The target is a YCII-related domain-containing protein from Actinomycetes.

Target sequence: MDFVLLIHGDEMLWDAFSESERTRMAEAHRQFGRAMVMAGVKVKYGAGLTRSREGKLVRPDGPAVAGPYAVGREQIGGIWIIEVKSAEEAEAWARKMPYAPGDIVEVRPCDPTA

Starting antibody Fv, with heavy (H:) and light (L:) chains each numbered sequentially: VH: QVQLQESGPGLVKPSETLSLTCTVSGFSVSDSFLHWVRQAPGKGLEWLGVIFPDGDTEYNTPFTSRLTISVDTSKNQFSLKLSSVTAADTAVYYCARQIGSPLEHWGQGTLVTVSS VL: EIVLTQSPDFQSVTPKEKVTITCRASQSVAGKLHWYQQKPDQSPKLLIKHSDELHSGIPSRFSGSGSGTDFTLTINSLEAEDAATYYCQQVFDLPWTFGQGTKLEIK

Modelled complex:
């Protein structure tokens, strides 16, 4: 089964990271991905996202306008898509993800019919 | 027929480098996660590290400064070098191939004794 | 690092008995746990993968169960050839670790 792991957090806290903190978080995410691959998890995708202000909102009948979609400090900052046996396993992997203070990981099954 | 076979010197002096080669057949070293595991006499199994198909490695924490795992695709071999050995490094050394996540195929092991 | 503690360290067993070996992880390994059998002077042999999945060619008297932190290997009707040392291994977190082993001997 495919699951999305979405990292939600406070963008102002992420912006306050020192360069050493950013490097440590990037390496921790790399190590997380490697651990999953070694464990036989199929990692379909993984990416950090830019800040919400760099995103665009697009409607079919208008120009692209600046994000975020929902106003606030908490925004999506990263994504993993993994194939595991169960929601319980997806949640176990989500607990191993590197967390900045206040981060929350949303675990959502992918719809196989979409 | 998948086979793995360890080879190398059975006796290594303290402070020198232990060097072993695993020769494989029935698969390519470039398409598998390949591991070294050791077992001190009368003791349990200890995972040493892995080399990935892309050539990246991961080592168990006590060995990060002394261990090198590498591959030679032209000879279909991968190897272990462990520097600065002591008597504590005396063990049977196994090479192993990962299928999925378990270590499914194992060499027969080779005893390496560290002694003056 | 995840420590795997097996119980018992040693057990003397009678053929035809049911034997249970446990493996406890110091933190959850989410069912990413494998069992191996090692006979004297031999390489380890894969028995059970992913906690409960019998590996191809392994007799059906072997079974595994558990998730999270507590895992069990069961031999439902012990055969003399099952005298060996048994190891659990977790692959959920790096570094990969093994339990200390459980030795079974025949009475």
């Amino acid at each position: 089964m495919d699951f999305v792991l979405l990292i939600h957090g406070d963008e102002m806290l992420w912006d306050a990271f020192s360069e050493s903190e950013r490097t440590r978080m990037a390496e921790a995410h790399r190590q997380f991905g490697r651990a999953m691959v070694m464990a036989g998890v199929k990692v379909k995708y993984g990416a950090g996202l830019t800040r919400s202000r760099e995103g665009k909102l697009v409607r079919p009948d208008g120009p692209a306008v600046a994000g975020p979609y929902a106003v606030g400090r908490e925004q999506i900052g990263g994504i993993w898509i993994i194939e595991v046996k169960s929601a319980e396993e997806a949640e176990a992997w989500a607990r191993k993800m590197p967390y900045a203070p206040g981060d929350i990981v949303e675990v959502r099954p992918c719809d196989p019919t979409a | 027929q998948v086979q793995l076979q360890e080879s190398g010197p059975g006796l290594v002096k303290p402070s020198e480098t232990l060097s072993l080669t695993c020769t494989v057949s029935g698969f390519s070293v470039s398409d598998s996660f390949l591991h070294w595991v050791r077992q001190a006499p009368g003791k349990g199994l200890e995972w040493l590290g892995v080399i990935f198909p892309d050539g990246d490695t991961e080592y168990n924490t006590p060995f990060t400064s002394r261990l090198t795992i590498s591959v030679d695709t032209s000879k279909n071999q991968f190897s272990l070098k462990l520097s600065s050995v002591t008597a504590a490094d005396t063990a049977v050394y196994y090479c192993a191939r990962q299928i999925g996540s378990p270590l499914e195929h194992w060499g027969q092991g080779t005893l390496v004794t560290v002694s003056s | 690092e995840i420590v795997l503690t097996q119980s018992p360290d040693f057990q003397s067993v009678t053929p035809k008995e049911k034997v249970t070996i446990t493996c406890r992880a110091s933190q959850s390994v989410a069912g990413k746990l494998h069992w191996y059998q090692q006979k004297p002077d031999q390489s380890p042999k894969l028995l059970i993968k992913h906690s409960d999945e019998l590996h191809s060619g392994i007799p059906s008297r072997f079974s595994g169960s558990g998730s999270g932190t507590d895992f069990t290997l069961t031999i439902n009707s012990l055969e003399a050839e099952d005298a060996a040392t048994y190891y659990c291994q977790q692959v959920f977190d790096l570094p990969w670790t093994f339990g200390q082993g459980t030795k079974l001997e025949i009475k």

Every statement about binding here rests on a predicted interface score, and the structures, too, are computed rather than measured.

What happens with L:K32S, given that this CDR-L1 lysine forms a salt bridge with target E89, rests against target A39 and hydrogen-bonds to its backbone?

Prediction: Binding is about the same, and the starting design remains the baseline. Serine only grazes target A39 and W93, while L:F92 gains a backbone hydrogen bond to target K96. The lysine's contacts seem to bring little net benefit.

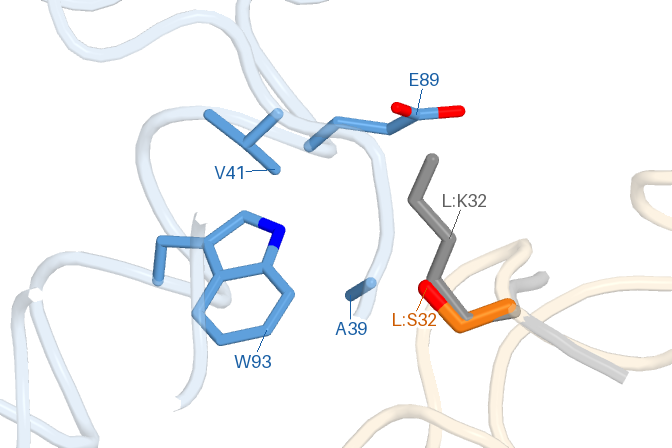
L:K32S beside target A39, V41, E89 and W93, with the old side chain gray, the new one orange and target residues blue. In every panel, a dashed line is a polar contact in that particular model; the text goes by what most predictions agree on, which may be fewer bonds.

Its neighbour L:G31 has no steady contact with the target. What does L:G31D do?

Prediction: The mutant is predicted to bind more tightly and becomes the baseline. Aspartate forms a salt bridge with target K85, which probably outweighs the like charge of target E89 nearby. Elsewhere, H:W47 meets target M38 and L:L94 meets target R34, while L:K32 leaves target A39.

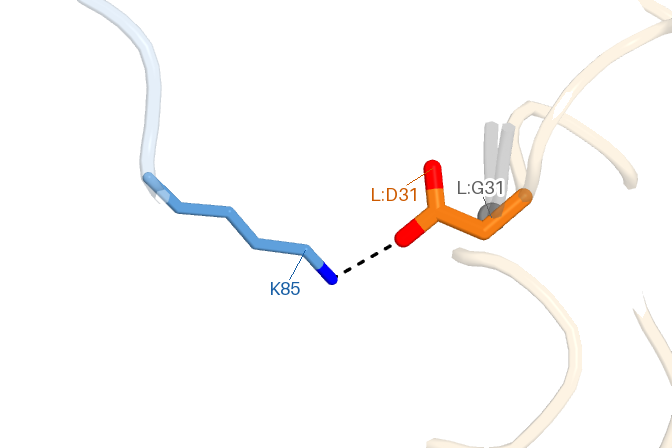
L:G31D with target K85.

Suppose L:D31W trades that salt bridge to target K85 for a large aromatic ring. What follows?

Prediction: This mutant is far inferior by the score, so aspartate stays. No reliable binding pose emerges, but tryptophan may be too bulky for a spot beside charged target residues.

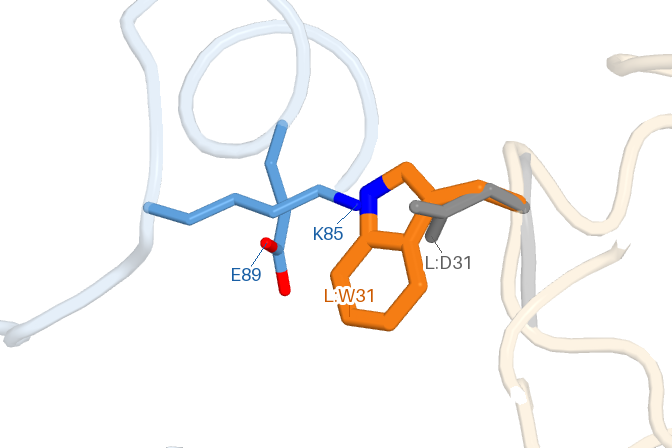
L:D31W overlaid on the baseline's pose, with target K85 and E89.

In CDR-H2, H:D56 lies against target R34 and pairs with its charge; in CDR-H3, H:I99 makes no lasting target contact. How does H:D56F/H:I99V fare?

Prediction: It is about level with the baseline and is not kept. Phenylalanine lies against target R34 without the salt bridge, valine makes no steady contact, and H:W47 loses target M38. A ring against arginine may replace some of the lost attraction, though the mutations are not tested separately.

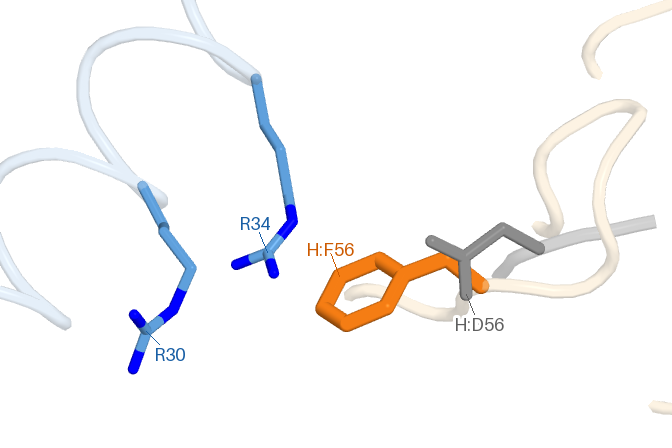
H:D56F with target R30 and R34.

The ring of L:F92, in CDR-L3, sits against target A92, W93 and K96. What comes of L:F92M?

Prediction: The score hardly moves, and the baseline stands. Methionine covers the same residues, probably because its flexible, nonpolar chain can follow that surface. Target K96 gains hydrogen bonds from L:Q27 and the L:S28 backbone, while H:W47 loses target M38.

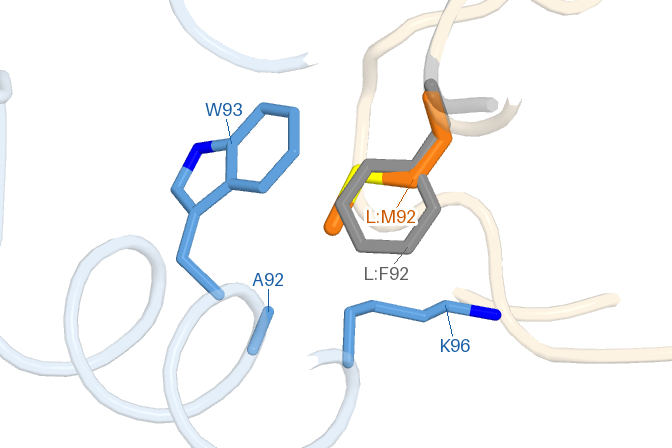
L:F92M with target A92, W93 and K96.

And what of L:F92L, which offers the same patch another nonpolar side chain in place of the ring?

Prediction: It is predicted to bind far more weakly and is set aside. With no dependable pose, contacts cannot explain why. Since methionine is tolerated, leucine's branched shape or shorter reach may be responsible.

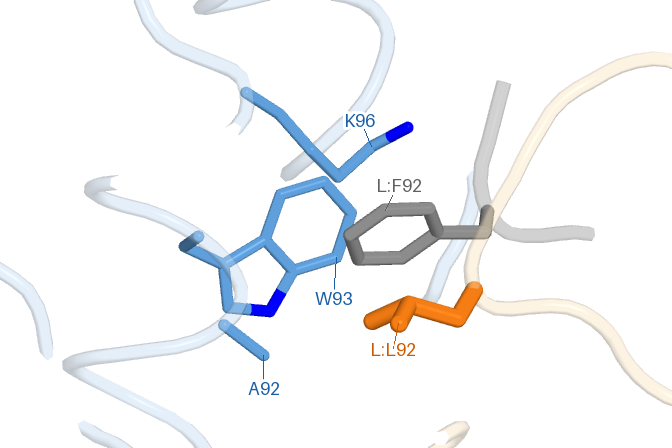
L:F92L with target A92, W93 and K96.

In CDR-L1, L:A30 only brushes target A92. What is the effect of removing its methyl group with L:A30G?

Prediction: The mutant is inferior by the score, so alanine stays. Glycine has no steady target contact. Such a faint lost touch explains little, but glycine's backbone freedom may also loosen the loop.

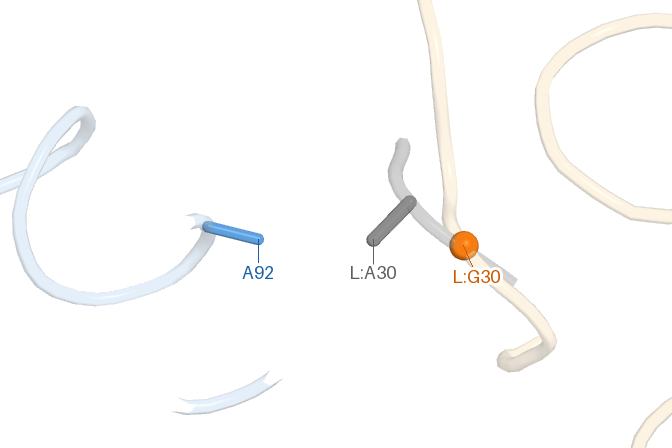
L:A30G with target A92.

Where L:F92 meets target A92, W93 and K96, L:F92E puts a negative charge near the lysine. How does that turn out?

Prediction: Binding is predicted to be far weaker, and phenylalanine is retained. The antibody cannot be placed with confidence. Any attraction to target K96 probably fails to repay the loss of nonpolar packing and the cost of burying a charge.

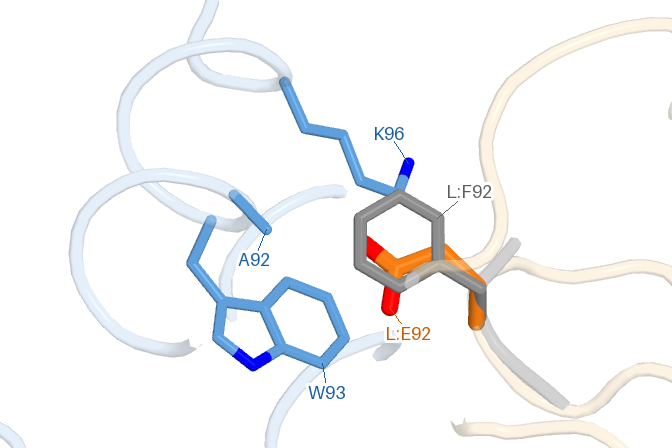
L:F92E overlaid on the baseline's pose, with target A92, W93 and K96.

In the current baseline, L:K32 holds just its salt bridge to target E89. What does L:K32Y bring?

Prediction: Superior by the score, this mutant becomes the baseline. Tyrosine nestles against target A39, V41, E89 and W93 and hydrogen-bonds to E89 and W93. L:D31 also comes against target E89, while L:L94 leaves target R34. A ring with a polar tip seems to suit this mixed surface better than lysine or serine.

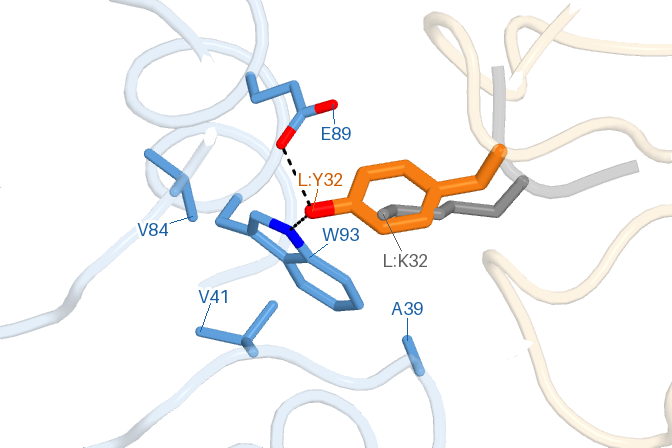
L:K32Y with target A39, V41, V84, E89 and W93.

L:D31 now pairs with target K85 while pressing against the like-charged E89, and L:L94, in CDR-L3, touches target M38. What should we expect from L:D31S/L:L94V?

Prediction: The mutant is predicted to bind more tightly, and both mutations enter the baseline. Serine only skims target E89, valine contacts target A35 and M38, and L:H50 gains packing with target K85 and a hydrogen bond to E89. Less repulsion or a snugger valine could be responsible, but neither mutation can be credited alone.

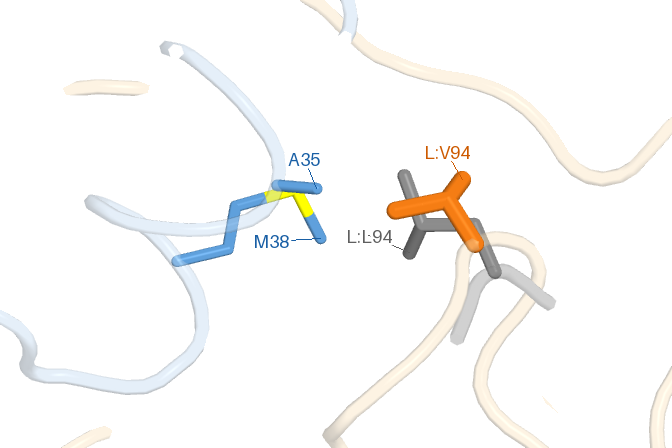
L:L94V with target A35 and M38.

L:Y32 packs with target A39, V41, E89 and W93, hydrogen-bonding to E89 and W93, while L:F92 covers target A92, W93 and K96. What about L:Y32F/L:F92M?

Prediction: The pair is inferior by the score and is dropped. Both positions keep their packing partners, but the tyrosine's hydrogen bonds vanish. Because L:F92M alone is neutral on an earlier baseline, the missing hydroxyl is the likelier cause, though that is not isolated here.

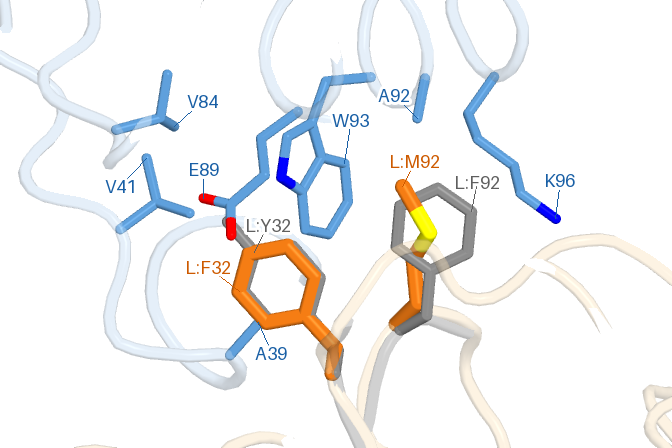
L:Y32F/L:F92M with target A39, V41, V84, E89, A92, W93 and K96.

L:E53, in CDR-L2, forms a salt bridge with target K85. What if L:E53Q removes its charge?

Prediction: There is no appreciable change, and glutamate stays. Glutamine hardly reaches target K85. The salt bridge may be worth little because water competes for both charges.

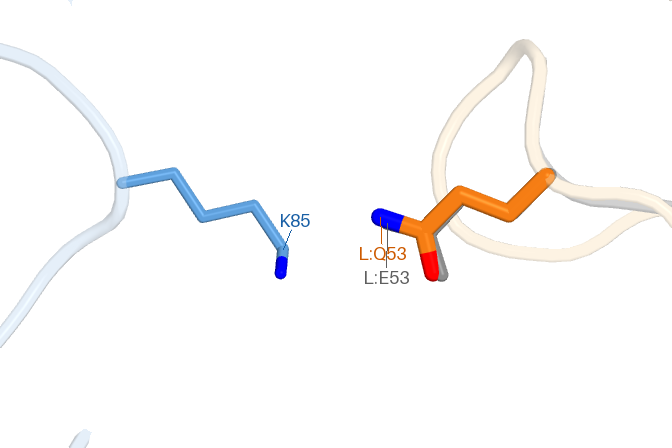
L:E53Q with target K85.

H:Q98, in CDR-H3, hydrogen-bonds to the backbone of target M38, and L:V91, in CDR-L3, lightly touches target A39. Where does H:Q98V/L:V91W land?

Prediction: It is predicted to bind far more weakly and is not carried forward. Valine loses the hydrogen bond, while tryptophan presses against target M38 and A39. H:F33 gains target M38, and L:H50 and L:D52 gain polar contacts with target K85. However, H:W47 and H:E58 lose target M38, and H:T57 loses its backbone hydrogen bond to target R34. Lost anchoring, crowding or both may be to blame.

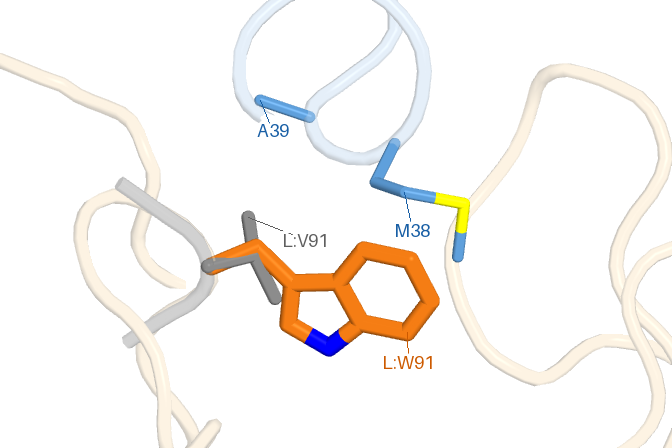
L:V91W with target M38 and A39.

In CDR-H2, H:E58 pairs with the charge of target R34 and leans on target M38. How does H:E58M compare?

Prediction: The two are roughly tied, leaving the baseline unchanged. Methionine makes only glancing contact with target Q31, R34 and M38. Perhaps H:D56, which also pairs with target R34, makes this charge dispensable.

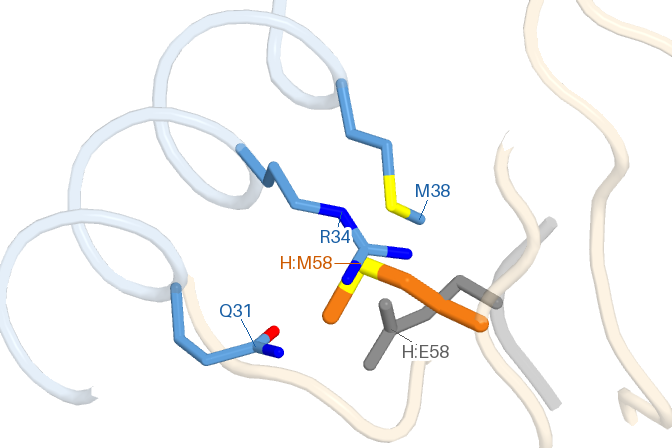
H:E58M with target Q31, R34 and M38.

H:V50, also in CDR-H2, sits against target M38. What results from H:V50E?

Prediction: By the score it is far inferior, and valine stays. Glutamate still touches target M38, but the pose shifts and H:S101 loses its packing with target A39. A charge is probably costly in the nonpolar pocket around that methionine.

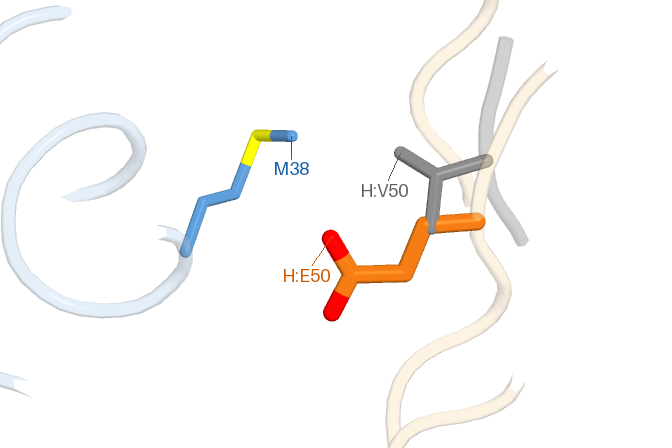
H:V50E with target M38.

The best design overall differs from the start by L:G31S/L:K32Y/L:L94V and is predicted to bind far more tightly, with a confidently modelled interface.

Final design: VH: QVQLQESGPGLVKPSETLSLTCTVSGFSVSDSFLHWVRQAPGKGLEWLGVIFPDGDTEYNTPFTSRLTISVDTSKNQFSLKLSSVTAADTAVYYCARQIGSPLEHWGQGTLVTVSS VL: EIVLTQSPDFQSVTPKEKVTITCRASQSVASYLHWYQQKPDQSPKLLIKHSDELHSGIPSRFSGSGSGTDFTLTINSLEAEDAATYYCQQVFDVPWTFGQGTKLEIK

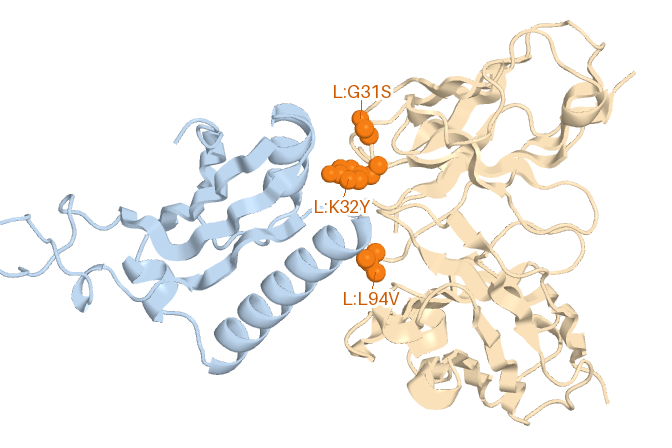
The final complex, with the target pale blue, the binder pale orange and side chains that differ from the start as orange spheres.

What, then, does this target want from a binder? The predictions favor a nonpolar pocket around target M38, built from H:W47, H:V50, H:F52, L:V94 and L:W96, with H:F33 against target V37 and with H:Q98 and H:S101 hydrogen-bonding to the adjacent target backbone. They favor tyrosine at L:32 for packing and hydrogen bonds with target E89 and W93, and phenylalanine at L:92, where methionine alone is also tolerated. Alanine suits L:30, and serine at L:31 does well together with valine at L:94.

Acidic binder residues meet target R30, R34, K85 and K96, although mutants lacking the charge at H:56, H:58 or L:53 score about the same. The predictions argue against glutamate at H:50 or L:92, leucine at L:92, tryptophan at L:31, glycine at L:30, and the pairs L:Y32F/L:F92M and H:Q98V/L:V91W.